# Fitting a minibinder to a DUF1922 protein

A phenylalanine sits on a loop of the target, a DUF1922 domain-containing protein from a Nitrososphaeria archaeon, in a site that also takes in strands and helices. Nothing here is measured: every structure and every effect on binding is a model's prediction.

The target: MEVKALRREYKIVSCPNCGHLQITFAELSFTCYGCGKKNYVSSKYVLYRSENQEDARAMLLSLKMKKACKL

The starting 91-residue minibinder: SIIKAIIEAAAPEIESILLNFRDVSSPEEAVQLVLDLIRDDFEKYVEENGSASEEDYRELENILSEEKKRRLVRAYENGESPEAIIEILLN

A model of the two together, with the target as the first chain:
Amino acid sequence: MEVKALRREYKIVSCPNCGHLQITFAELSFTCYGCGKKNYVSSKYVLYRSENQEDARAMLLSLKMKKACKL
Amino acid sequence: SIIKAIIEAAAPEIESILLNFRDVSSPEEAVQLVLDLIRDDFEKYVEENGSASEEDYRELENILSEEKKRRLVRAYENGESPEAIIEILLN
């Protein structure tokens, strides 16, 4: 049994249509919770990936805070 | 059932998502991440085992249903514990 079936990757994606930041496990497509559009998962839209949940959470918070501060 | 076994085995990670993503995601997003976790684990089970029963697929459909999702989001919004949310998933 390979260990990778017991580990999942938290991916931070940015929606190409509206820029909303969210985490997904998806390998093929994700649905944006900002605008509702379904997007193909592409390395261009994946900003960060980690097997560590807390690292992914911290990065997501940081990215959302940076986005909010630019306004 | 395989679906319930998946939920029970993933319960610590589900609870962690519900607790840790509260500040960085909407309730709908956090709940959907939990549902995506369950679907992803079921798909891996099917890949490794070659198939699943029609009843297992029906259970998954029920858990992923909009009705179940609305109940989960409402509970999460109301501040119910991660354990209470796990019970909604199991029932």

Each candidate is made from, and compared with, the best design so far, called the parent. Swaps are always in the binder.

## Along the target's helices and Tyr33

What happens to binding with alanine in place of Val24 and methionine in place of Gln32? It likely goes down. In the parent, Val24 rests against target Arg57, Leu60 and Leu61, and Gln32 hydrogen-bonds to target Tyr33. Alanine covers less surface and methionine lacks the amide, but the candidate has no reliable placement, so either could matter.

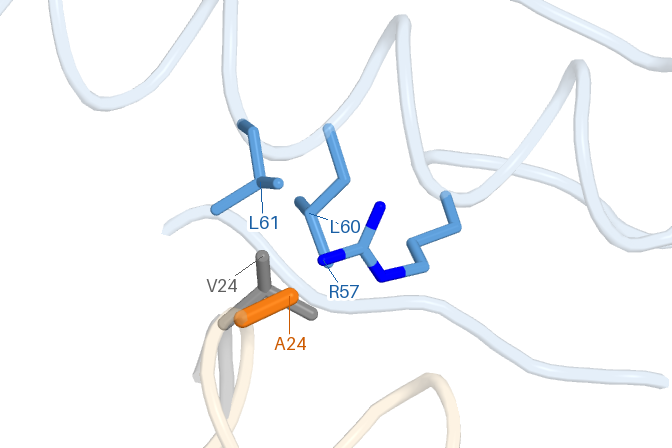
Alanine in place of Val24 near Arg57, Leu60 and Leu61, with the old side chain gray, the new one orange and target residues blue. In every panel, a dashed line is a polar contact in that particular model; the discussion ignores those that don't recur across predictions.

Does histidine in place of Asn20 improve affinity? Yes, predicted affinity improves, and this becomes the parent. Asn20 hydrogen-bonds to target Gln53 and makes a backbone hydrogen bond with Arg57, whereas histidine only grazes Arg57. The contacts don't explain the gain.

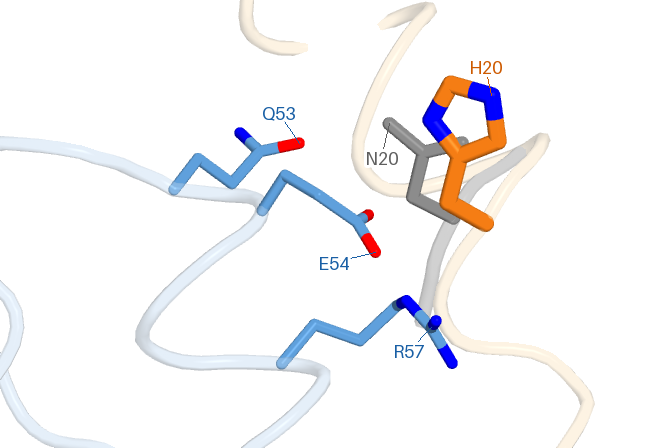
Histidine in place of Asn20, with target Gln53, Glu54 and Arg57.

Should we expect improvement from asparagine in place of the binder's His20, glycine in place of Glu28, valine in place of Ala30 and histidine in place of Gln32? Yes, a large one is expected, and all four carry forward. Asn20 recovers its bonds and His32 keeps the contact with target Tyr33, which Gly28 now brushes; Val30 makes no lasting contact. Binder Glu29 gains a salt bridge to target Lys64, and binder Asp36 gains hydrogen bonds to target Thr24 and the Phe25 backbone. The helix may sit better, though no single swap can claim the credit.

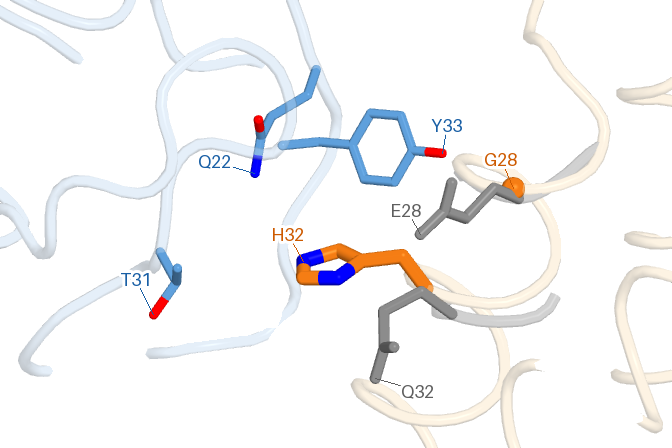
Histidine in place of Gln32 and glycine in place of Glu28, with target Gln22, Thr31 and Tyr33.

## Around the target's Arg8 and His20

What does leucine in place of Ala10 do to binding? It likely weakens it. Like alanine, leucine only skims target Arg8, so its extra bulk appears to buy nothing here. Binder Asp40 gains a salt bridge to Arg8, which leaves the decline unexplained.

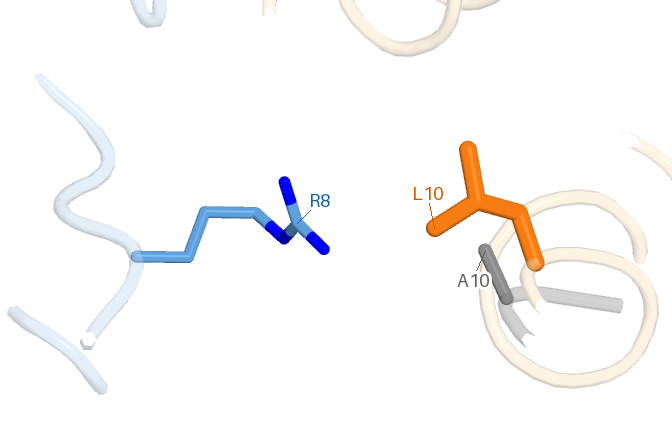
Leucine in place of Ala10, with target Arg8.

Does affinity rise with phenylalanine in place of Glu13, leucine in place of Ile17, alanine in place of Glu29 and asparagine in place of Asp41? No, predicted affinity drops sharply, and no convincing complex forms. Ile17 touches the target only lightly, but three useful carboxylates disappear. In the parent, Glu13 and Asp41 pair with target Arg8, while Glu29 bonds to target His20 and Lys64.

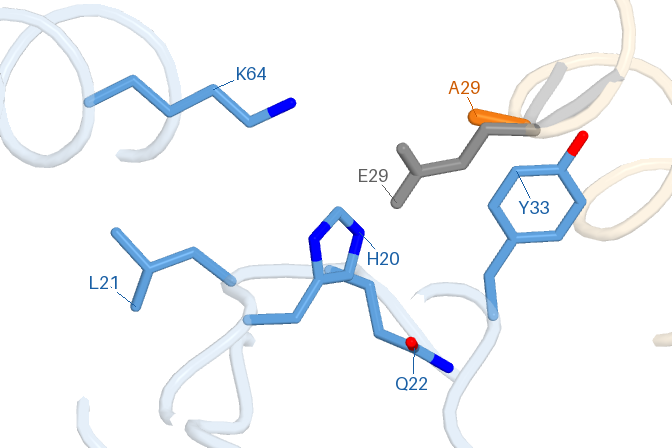
Alanine in place of Glu29, overlaid on the parent's pose near target His20, Tyr33 and Lys64.

Should we expect a gain from lysine in place of Ala10, glutamine in place of Glu13, tyrosine in place of Glu29 and asparagine in place of His32? No, expect a steep decline, with the docking uncertain. Two salt-bridging acids go, as does the ring lying against target Tyr33. Lysine may also be repelled by target Arg8.

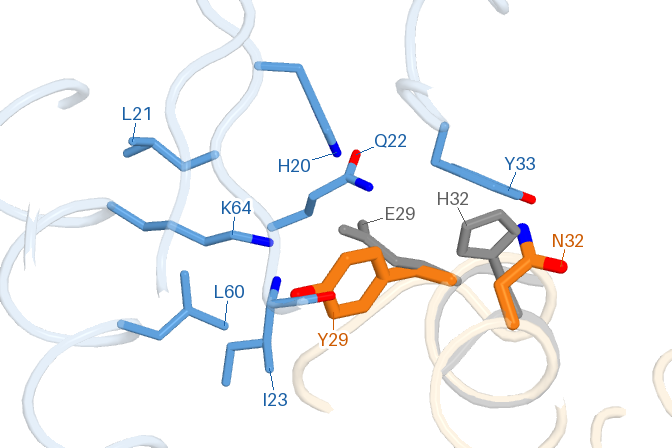
Tyrosine in place of Glu29 and asparagine in place of His32, overlaid on the parent's pose near target His20, Tyr33 and Lys64.

How does binding respond to glutamine in place of Asn20 and alanine in place of Glu29? It likely falls a long way, and the binder finds no settled position. Glutamine may overshoot target Gln53, and alanine cannot bond to target His20 or Lys64. Every candidate lacking Glu29 so far fares badly, though each has other swaps too.

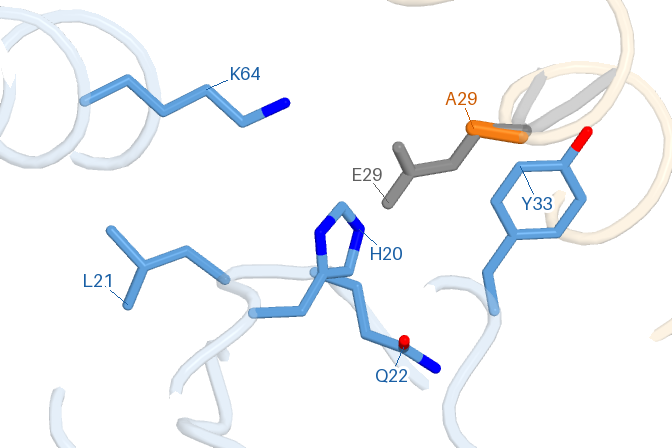
Alanine in place of Glu29, set on the parent's pose beside target His20, Tyr33 and Lys64.

## The target's Phe25 loop and the strand beyond

Is affinity higher with leucine in place of Ala10 and glycine in place of Leu37? Yes, the prediction improves, and this is the new parent. Leu10 now nestles against target Arg8 and Phe25, the surface Leu37 used to cover, while Gly37 hardly reaches Phe25. Since Leu10 alone is unfavorable, glycine plausibly makes room for it. Binder Glu13 and Ile17 settle against target Tyr10, and His32 against Thr31, although Glu13 and Glu29 lose their salt bridges.

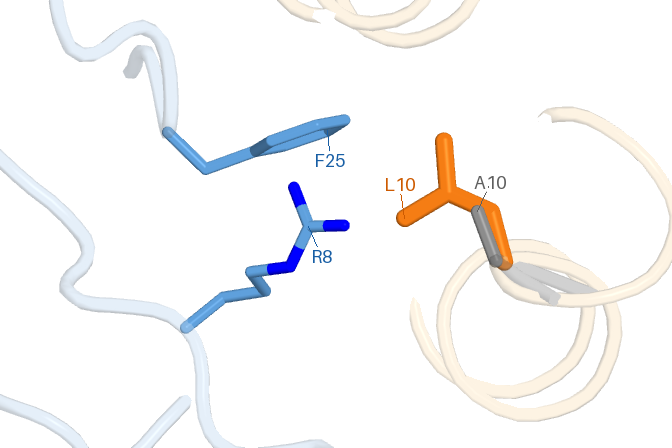
Leucine in place of Ala10 near target Arg8 and Phe25, with the old binder laid onto the new pose.

Would we expect a better binder with lysine in place of Asp36 and tyrosine in place of Asp41? No, expect a much weaker one, without a trustworthy pose. In this parent, Asp36 hydrogen-bonds to both the backbone and side chain of target Thr31, and Asp41 pairs with target Arg8. Neither replacement offers a carboxylate for those jobs.

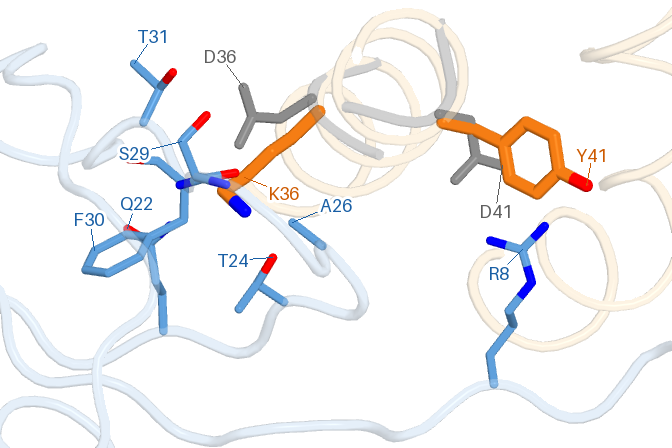
Lysine in place of Asp36 and tyrosine in place of Asp41, overlaid on the parent's pose near target Arg8 and Thr31.

What becomes of binding with alanine in place of Ile17 and proline in place of Asp40? It likely drops steeply. Ala17 makes a backbone hydrogen bond with target Gln53 but gives up isoleucine's hold on Tyr10 and Phe25. Asp40 bonds to the backbone of target Glu27, Leu28 and Ser29, whereas proline only leans on Ala26 and may distort the helix. Binder Arg39 also loses its bonds to target Ser29.

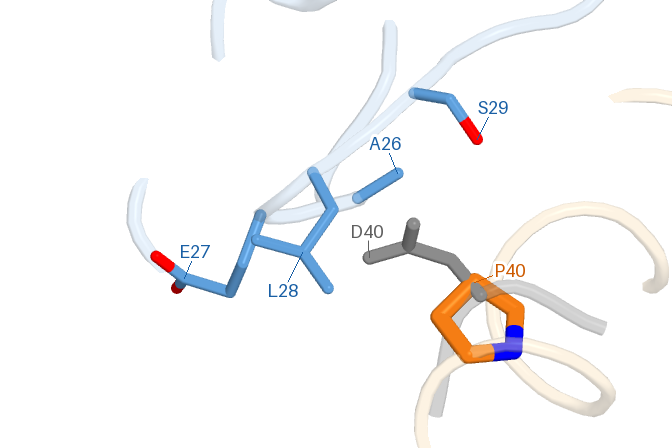
Proline in place of Asp40, with target Ala26, Glu27, Leu28 and Ser29.

Does leucine in place of Glu47 raise affinity? No, predicted affinity is about steady, and the parent stays. Both side chains lie against target Leu28, while binder Lys44 loses its contact there. This position seems not to need its charge.

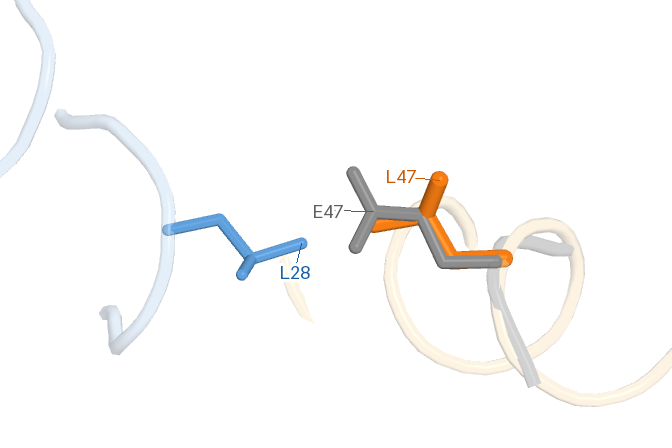
Leucine in place of Glu47, with target Leu28.

Should threonine in place of Asp36 be expected to help? No, expect a large decline. Threonine loses the bonds to target Thr31 and finds no stable substitute, perhaps because it is shorter and uncharged. Binder Glu13 regains its salt bridge, but Leu10 slips off target Phe25 and Ile17 off Tyr10, suggesting that Asp36 steadies the wider interface.

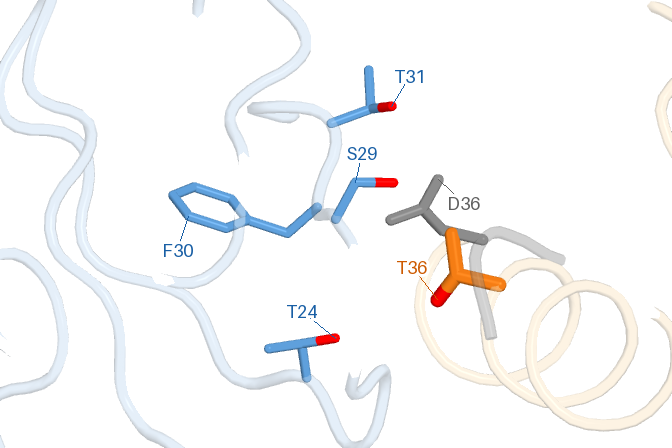
Threonine in place of Asp36, with target Thr24, Ser29, Phe30 and Thr31.

## Across both binder helices

Where does binding go with histidine in place of Glu13, proline in place of Ser16, lysine in place of Leu33 and arginine in place of Glu47? Likely far down, with no clear binding mode. The parent's Glu13 and Ser16 hydrogen-bond to target Tyr10 and Gln53 respectively, and Glu47 touches Leu28. Proline may kink the first helix, and lysine brings charge to where Leu33 meets target Ile23 and Phe25.

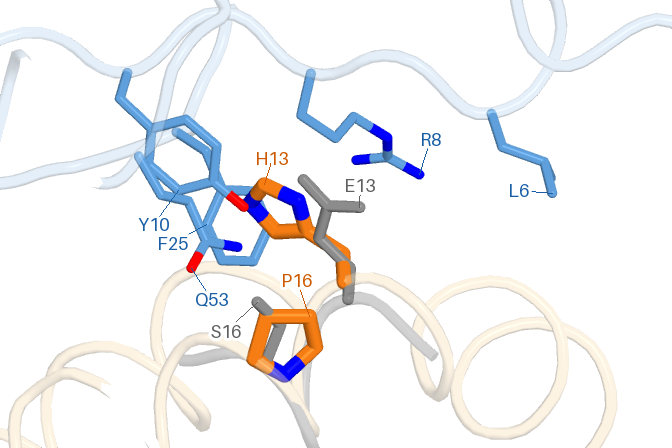
Histidine in place of Glu13 and proline in place of Ser16, overlaid on the parent's pose near target Arg8, Tyr10 and Gln53.

Does asparagine in place of Asp40 strengthen affinity? No, predicted affinity drops. Asparagine keeps the bonds to the backbone of target Leu28 and Ser29, but loses the one to Glu27 and the snug fit against Leu28. A carboxylate, with two accepting oxygens, probably suits this run of backbone NH groups better than an amide.

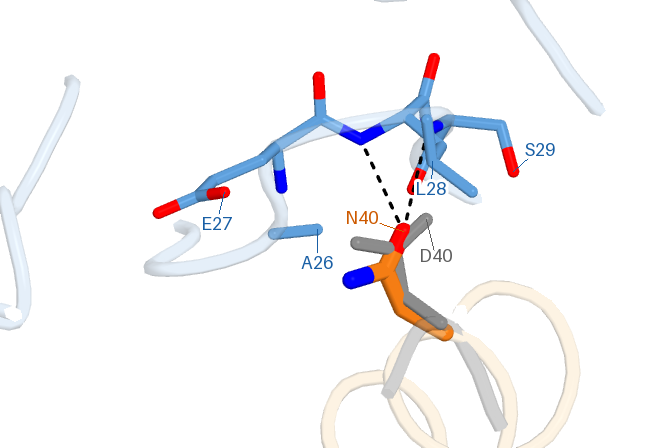
Asparagine in place of Asp40, with target Ala26, Glu27, Leu28 and Ser29.

Should we expect progress from histidine in place of Phe21, histidine in place of Asp23, glutamine in place of Gly37 and glutamate in place of Lys44? No, expect a severe decline and an unresolved placement. Phe21's hydrophobic contact with target Ile23 turns more polar, and Asp23's salt bridge to target Arg57 is forfeited. Glutamine may crowd the binder's Leu10, and Glu44 would put like charge beside target Glu27.

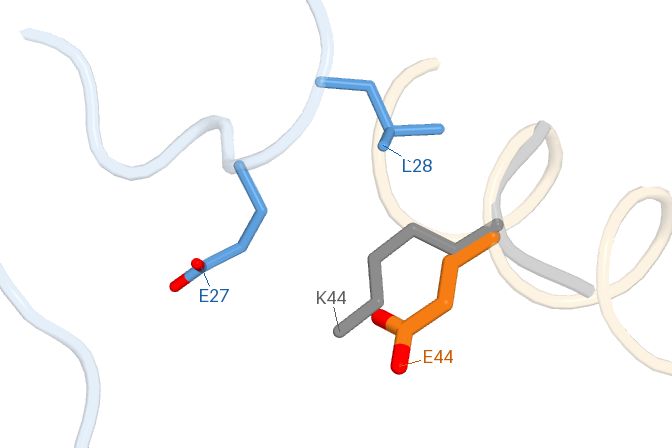
Glutamate in place of Lys44, overlaid on the parent's pose near target Glu27 and Leu28.

What happens to binding with alanine in place of Ile17 and leucine in place of Gly37? It likely falls sharply. Ala17 again trades target Tyr10 and Phe25 for a backbone bond with Gln53. Leu37 reclaims target Arg8 and Phe25, while Leu10 loses Phe25. That fits two leucines competing for one spot, though Ala17 could also be responsible.

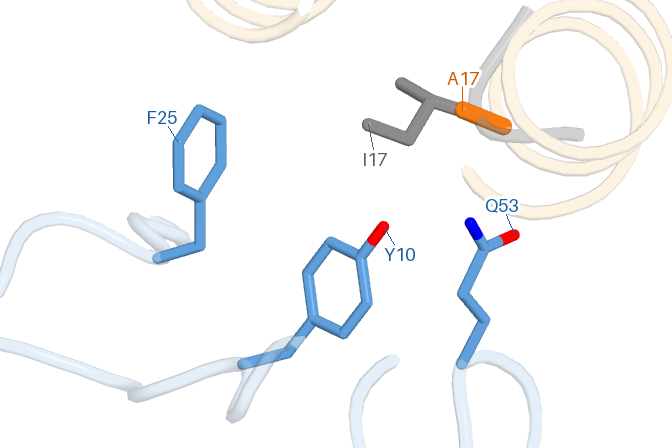
Alanine in place of Ile17, with target Tyr10, Phe25 and Gln53.

Does affinity benefit from alanine in place of Leu10, asparagine in place of Phe21, asparagine in place of His32 and histidine in place of Asp40? No, predicted affinity is far lower, and the complex is poorly defined. The first three swaps shrink side chains that cover target Phe25, Ile23 and Tyr33 respectively. The fourth removes the carboxylate holding the target's loop backbone.

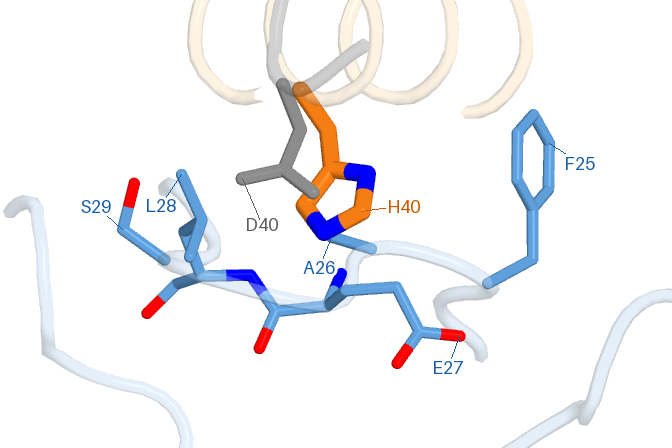
Histidine in place of Asp40, overlaid on the parent's pose near target Phe25 through Ser29.

## What this target wants

The best design carries Leu10, Gly28, Val30, His32 and Gly37. It is predicted to bind far better than the start, with a confidently modelled interface.

Its sequence: SIIKAIIEALAPEIESILLNFRDVSSPGEVVHLVLDGIRDDFEKYVEENGSASEEDYRELENILSEEKKRRLVRAYENGESPEAIIEILLN

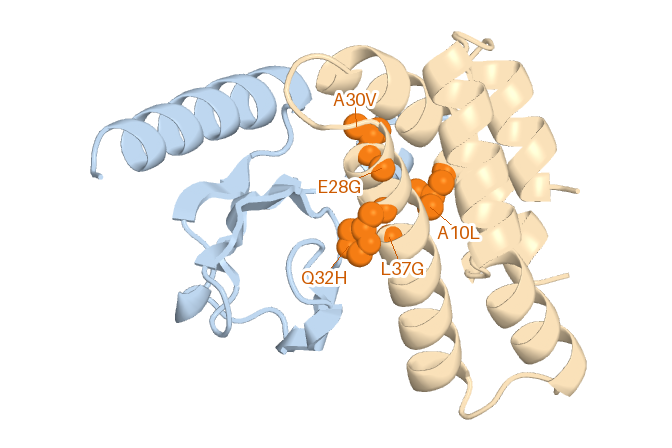
The final complex, with the target pale blue, the binder pale orange and side chains that differ from the start as orange spheres.

The predictions most clearly favor aspartate at binder positions 36 and 40, bonding to target Thr31 and to the backbone from Glu27 to Ser29. Even modest swaps there, threonine at 36 or asparagine at 40, lower predicted affinity.

They also favor hydrophobic cover for target Phe25, Tyr10 and Ile23, supplied by binder Leu10, Ile17, Phe21 and Leu33, with glycine at 37 apparently leaving room for Leu10. Acids at binder positions 13, 23, 29 and 41 and histidine at 32 look worth keeping, though that evidence comes from combined swaps. Position 47 tolerates glutamate or leucine, and position 20 can work with asparagine or histidine, depending on the design.

The predictions argue against leucines at both 10 and 37 and, more tentatively, against shrinking the hydrophobic side chains, putting proline in the helices or placing like charges next to the target's Arg8 and Glu27.